# Shaping a minibinder against a CheW-like domain

The binder covered a largely nonpolar surface on a CheW-like domain-containing protein from Verrucomicrobiota, where a loop rich in proline and aliphatic residues lay beside short strands.

Target sequence: MENTTQLCTFELDGLLFGMDVLFIQEVIRCPNLAPVPLAPSTIEGLLNLRGQILTAIDLRVRLGLEERDAESSSPMLIIARAKTGESAFVVDSVGEVIEVSADTFEPAPSNVPEDIGEFLKGVHKLEHRLLHVLDADSTASFLSHDLQV

Starting binder, 69 residues in length: SNEPMTDREFGALVRLVALAVQALRQGDEAGFERVLRLARRVFRDSPSMPRFVAAVREVSETLYEMERQ

Computed backbone of the complex, before any changes:
């Protein structure tokens, strides 16, 4: 058994992120989103994807990064299946799926901003960049226990 | 409507709106009623409950208009 994981890579504010492809349903261009009155800025809006109404989470805001320039950007959506259900993550761009080895995996460094570190599983050191591995469940989770009935 | 929402209420607002809108579009009356019961538990007598209902209507209208384009 090879000790490797496949990550979908994406960028936010020039930083490189990855998410385990097992959580990813699909990637699409970010469509126009329906704003939700009084929603926190972390929520970009809602969309209808084949009959499901999904929440689009603005990952720049969620991670405490600079807001995107709405007029000059063409963001993408990563549709993820998390424990709370399907959610969409708004990202600047999507890269390739890469295979990473456990040998290069490290816990999140202490100098990573707390707003990012809260959602990190860890990092991989690549040739010229640090790859930040996000935990899909924690990144998508706002209210998992509040929706129990 | 100047009462601040808790973090719990903020997170619940959008998720419950999405579920309510989905239930309405699917004709799922039982699902819609479940979402309304959850909303009443989260928002109770707060001014956020009428805003939740308004948000469901507004999002439904916005999605409808986008689909016509």

Binder helix 1 ran from target L38 and P40 across to target I53. Helix 3 followed the target loop from N32 to L38 and reached target N48. All structures and binding outcomes described here were computed predictions, with none measured in the laboratory.

## Trial 1: A12K

Binder A12, on helix 1, had no steady contact with the target. Replacing it with lysine left predicted binding about the same, so the starting design remained the reference, the best design so far. K12 leaned on target L147, but contacts with target L38 and A39 were lost elsewhere, perhaps offsetting any benefit.

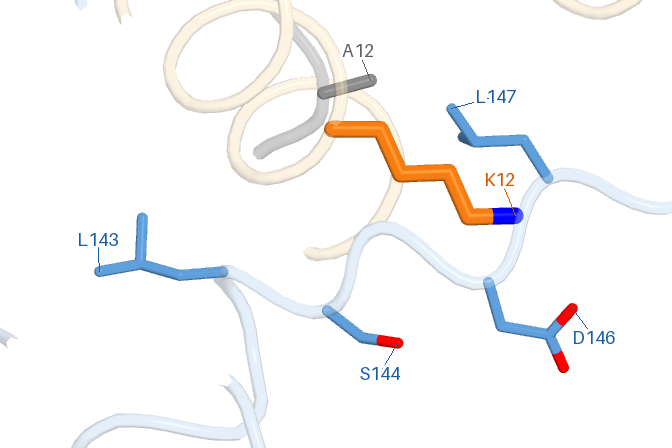
A12K is shown near target L143 and L147, with the old side chain in gray, the new one in orange and target residues in blue. The close-ups each come from a single predicted structure, whose polar contacts are dashed; the discussion ignores those that don't recur across predictions.

## Trial 2: L13F and F32Y

Binder L13 on helix 1 rested against target L38, while F32 on helix 2 lay outside the interface. Together the substitutions brought a predicted gain, and both entered the reference.

F13 now met target V36, and Y32 still made no steady contact. Binder F10 also reached target I43, and binder R8 and A12 reached target H145. The larger ring at position 13 plausibly fitted the nonpolar loop better, although neither substitution was tested alone.

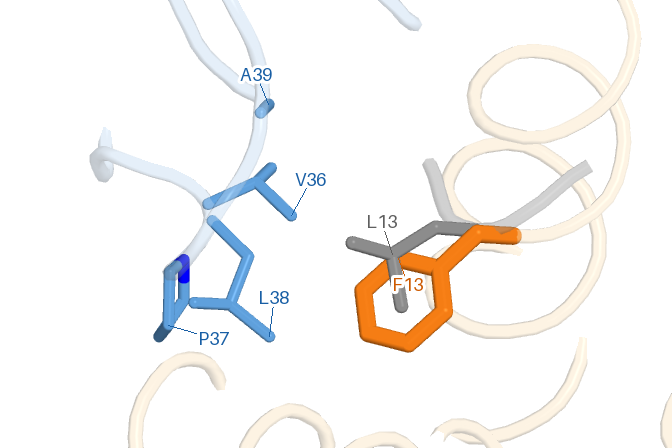
L13F is shown beside target V36, P37, L38 and A39.

## Trial 3: L16Y and R41Y

Tyrosines replaced two binder residues at the target's C-terminal tail: L16 on helix 1, against target L147, and R41 on helix 2, against target V149. A large predicted loss followed, and the pair was discarded. Neither tyrosine held a target contact, and binder A12 and L38 also parted from the tail. The rigid rings may have accommodated this segment less well than the original side chains.

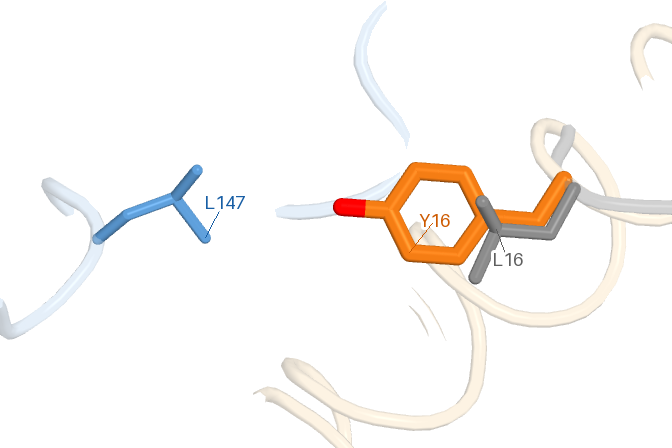
L16Y is shown with target L147.

## Trial 4: L19F and L63A

Binder L19 on helix 1 had no regular partner on the target, whereas L63 on helix 3 lay against target A34. The predicted loss was large, leaving the reference in place. The binder adopted a different pose, with A63 only grazing target P40 and F19 still out of contact. Shortening the leucine may have removed a hydrophobic anchor, but an effect of F19 could not be excluded.

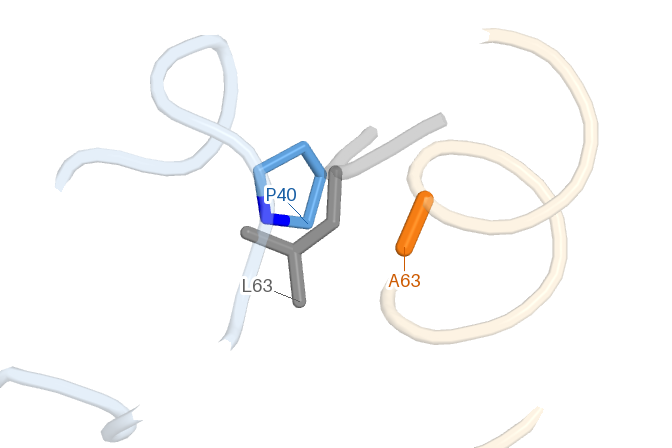
L63A is shown near target P40, with the old binder laid onto the new pose.

## Trial 5: A12T and V14M

On binder helix 1, A12 touched target H145, and V14 sat against target I43 and T55. This pair was dropped after a large predicted loss.

T12 met target L147, and M14 reached target V36, I43 and L46. Meanwhile, binder F13 lost target V36 and binder A18 lost target L46. The longer methionine seemed to have made its contacts at its neighbors' expense, though threonine, a poorer helix former than alanine, may have contributed.

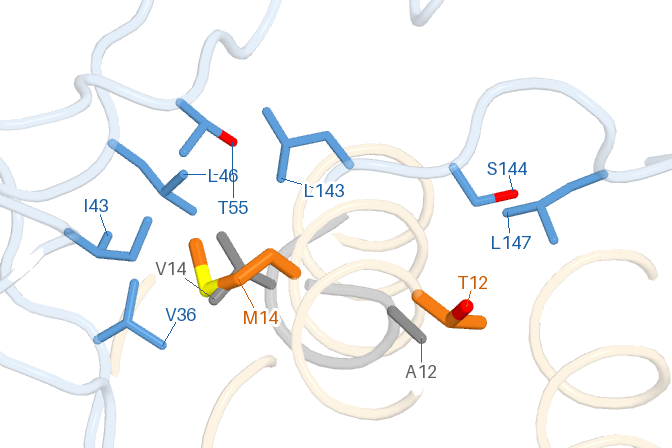
V14M and A12T are shown with target V36, I43, L46, T55 and L147.

## Trial 6: R8P and R51K

Two binder arginines were replaced: R8 on helix 1, against target H145, and R51 on helix 3, against target L38. Predicted binding hardly moved, and the reference stood. P8 gave up its contact, while K51 kept the one with target L38, probably because lysine also has a long aliphatic stem. Proline may have been tolerated because it lay near the start of the helix.

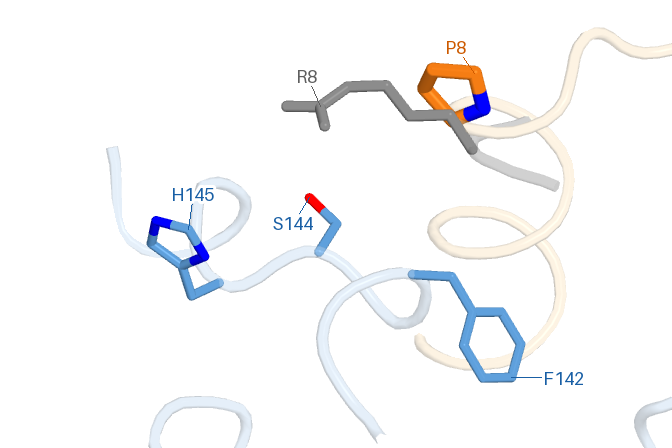
R8P is shown near target F142, S144 and H145.

## Trial 7: T6S

Binder T6 lay in the loop before helix 1, with no lasting target contact. Serine made no appreciable difference to the prediction and was not retained. It too stayed clear of the target, suggesting that the missing methyl group had little role in the interface.

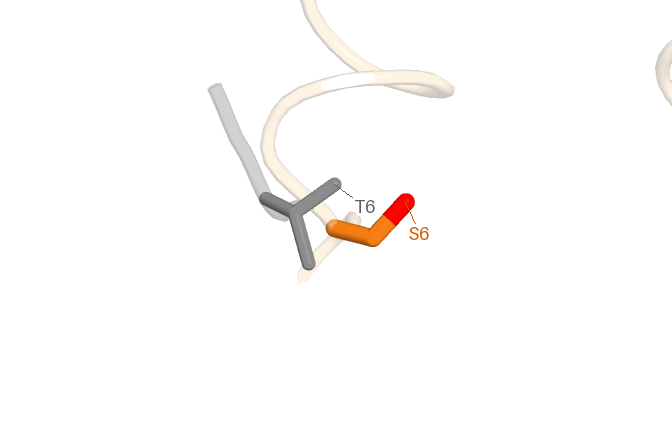
T6S is shown with no target residue close enough to be drawn.

## Trial 8: R51N and E67K

On binder helix 3, R51 rested on target L38, and E67 formed a hydrogen bond with target N48. Changing both produced a large predicted loss, so neither substitution was kept.

N51 still touched target L38, but K67 lost the hydrogen bond, and several contacts elsewhere disappeared. A glutamate can accept a hydrogen bond from an asparagine amide, whereas lysine cannot. That made E67K the likelier cause, though the pairing left it unproven.

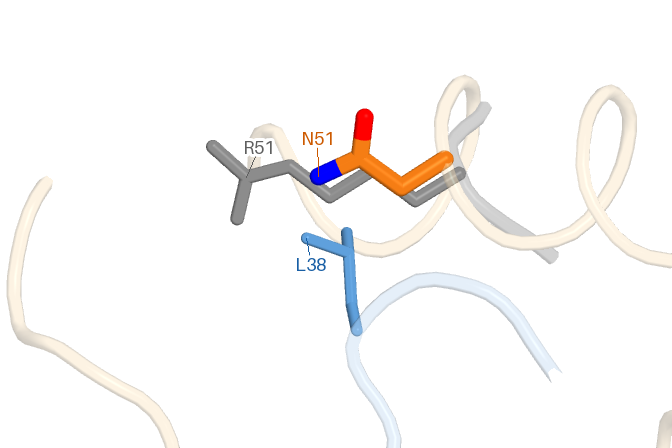
R51N is shown beside target L38.

## Trial 9: R8F and R25Y

Aromatic residues replaced binder R8, which touched target H145, and R25, which only brushed target N48 and I53 from the far end of helix 1. The result was a predicted loss, and the reference kept both arginines.

F8 stayed on target H145, while Y25 hydrogen-bonded to target N48 and lay against target G51. However, binder F10 lost target I43 and binder A18 lost target I53. New contacts at the rim may have come at the cost of central packing.

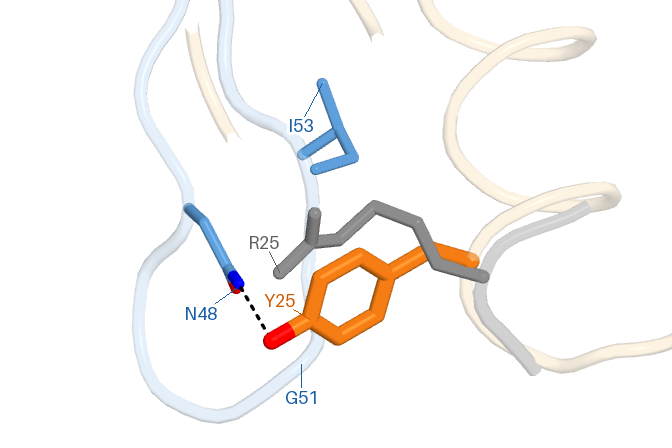
R25Y is shown with target N48, G51 and I53.

## Trial 10: R15E and G31A

Binder R15 on helix 1 hydrogen-bonded to the backbone of target T84 and lay along target L147. G31 on helix 2 had no target partner. The two substitutions gave a predicted loss and were set aside. E15 touched target L143 but kept neither of the arginine's contacts, and A31 remained outside the interface. Glutamate cannot donate a hydrogen bond to a backbone carbonyl, which offered one plausible explanation.

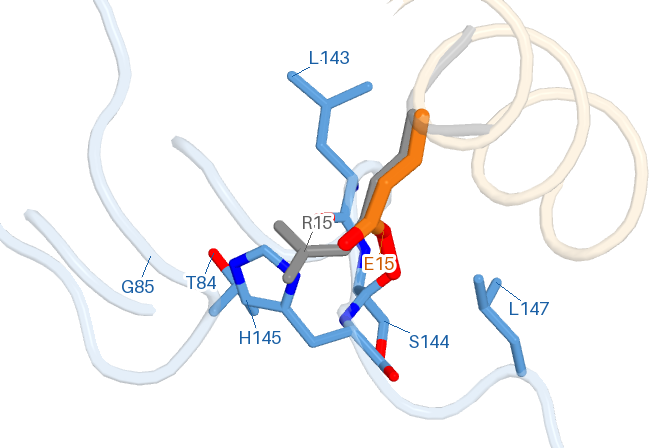
R15E is shown among target T84, L143, H145 and L147.

## Trial 11: G11W and Q26H

On binder helix 1, G11 skimmed target F142 and L143, and Q26 hydrogen-bonded to the backbone of target G51. A predicted loss kept this pair out of the reference.

W11 reached target I43, I57 and F142, and H26 preserved the backbone bond, but binder R8 and A12 separated from target H145. The bulky indole may have displaced the target's tail, although the share due to H26 was unknown.

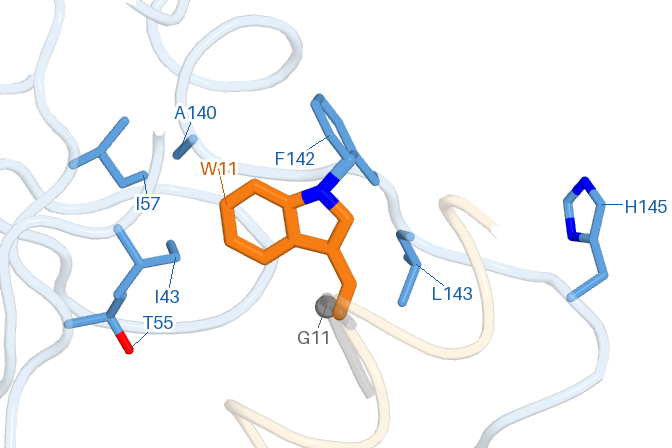
G11W is shown with target I43, I57, F142 and L143.

## Trial 12: D7Y

Tyrosine replaced binder D7, which sat early in helix 1 without a steady target contact. The prediction was essentially unchanged, and aspartate stayed. Y7 formed a hydrogen bond with target T42 and rested against target T42 and F142. These added contacts did not explain the neutral outcome.

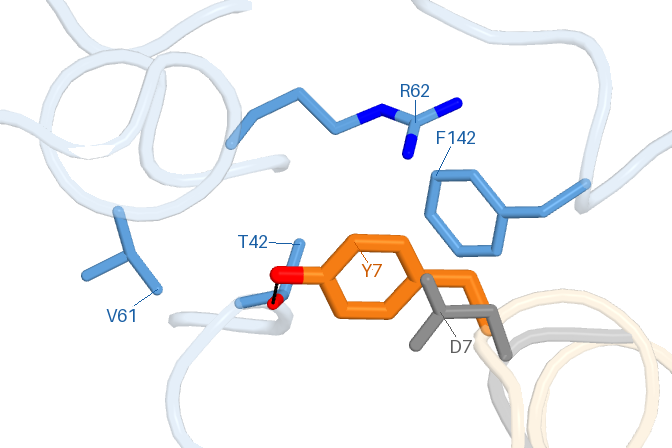
D7Y is shown near target T42, V61, R62 and F142.

## Trial 13: D7Q and Q22N

Binder D7, still without a partner, was changed along with Q22, a helix 1 residue that lay against target Q52 and I53 and hydrogen-bonded to the I53 backbone. The pair incurred a predicted loss and was not carried forward.

Q7 scarcely reached target R62. N22 still touched target I53 but lost both the hydrogen bond and target Q52. Asparagine, one methylene shorter than glutamine, probably could not span the gap, and the earlier tolerance of tyrosine at position 7 also pointed toward Q22N.

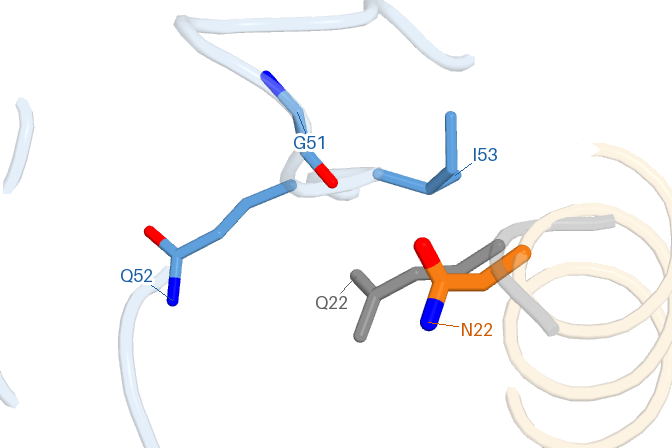
Q22N is shown beside target G51, Q52 and I53.

## Trial 14: L38W

The binder's own L38, on helix 2, lay against target L147. Tryptophan brought neither a clear predicted gain nor a loss, so the reference was unchanged. W38 touched the same leucine, suggesting that there was room for a larger side chain but little more for it to bury.

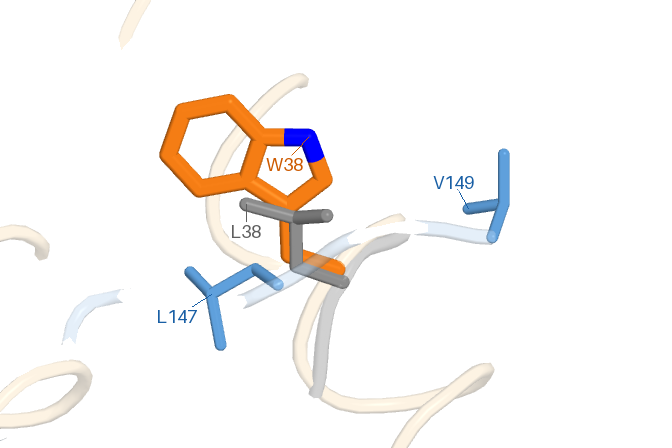
Binder L38W is shown with target L147 and V149.

## Trial 15: V59W

Binder V59, midway along helix 3, faced target L46. Tryptophan here caused a large predicted loss and was rejected. The binder could no longer be placed reliably on the target, so no new contacts could be assigned. Most likely the indole was too large for a closely packed site that had suited valine.

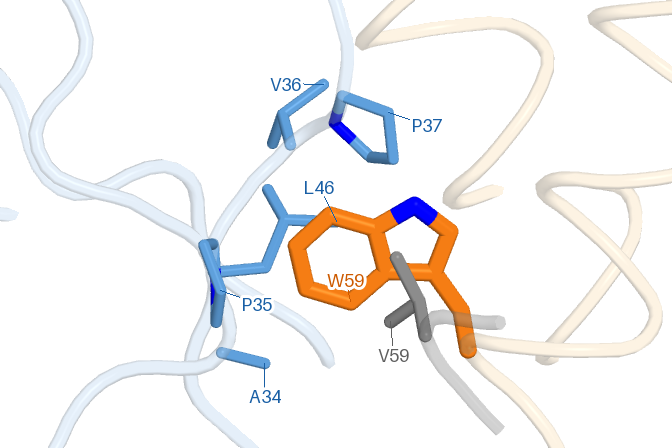
V59W is shown with target A34, P35, V36, P37 and L46.

## Trial 16: M49G

Binder M49 lay near the start of helix 3 and made no steady target contact. Removing its side chain yielded a predicted gain, and this design became the reference.

G49 did not engage the target either, but the pose shifted. Binder M5 formed a backbone-to-backbone hydrogen bond with target L38, binder D7 met target F142, and binder F10 reached target T55. In exchange, binder R8 and A12 left target H145, and binder V14 left target I43. The effect was apparently indirect, with glycine perhaps letting the helices settle differently on the target.

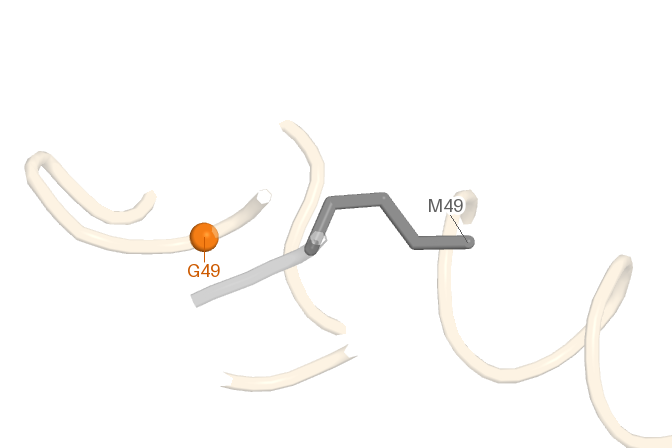
M49G is shown with the old binder laid onto the new pose and no target residue near enough to be drawn.

## The final design

The best design carried L13F, F32Y and M49G. It showed a large predicted gain over the start, and its interface was modelled with confidence.

Final sequence: SNEPMTDREFGAFVRLVALAVQALRQGDEAGYERVLRLARRVFRDSPSGPRFVAAVREVSETLYEMERQ

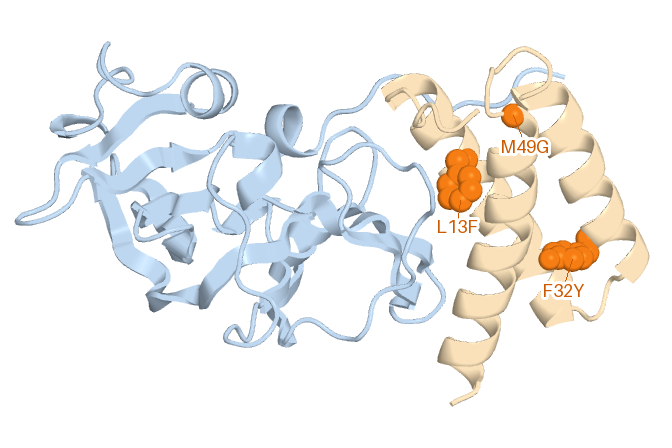
The final complex is shown with the target in pale blue, the binder in pale orange and side chains that differ from the start as orange spheres.

## What this target wants from a binder

The predictions favored a closely fitted hydrophobic center. On binder helix 1, aromatic F10 covered target A39, P40, I43 and T55, F13 met target V36, and V21 met target I53. On helix 3, compact A55, V59 and T62 followed target P37, V36 and A34, while the longer L63 bridged target A34, L46, L47 and I53. Binder F52 and the long side chain of R51 lay against target L38.

Around this center, the predictions favored polar groups of suitable reach and chemistry: an acceptor at binder position 67 for target N48, arginine at 25 for the target G51 backbone, and the binder M5 backbone for that of target L38. They also supported keeping arginine at binder position 15, which lay along target L147, and glutamine at 22, although its hydrogen bond was not among the final contacts.

The clearest thing to avoid was great bulk at binder position 59. Paired substitutions argued more tentatively against enlarging binder positions 11 and 14, shortening 22 and 63, reversing charge at 15 and 67, or placing tyrosine at 16, 25 and 41. Overall, the predictions favored a well-seated pair of helices over extra contacts at the rim.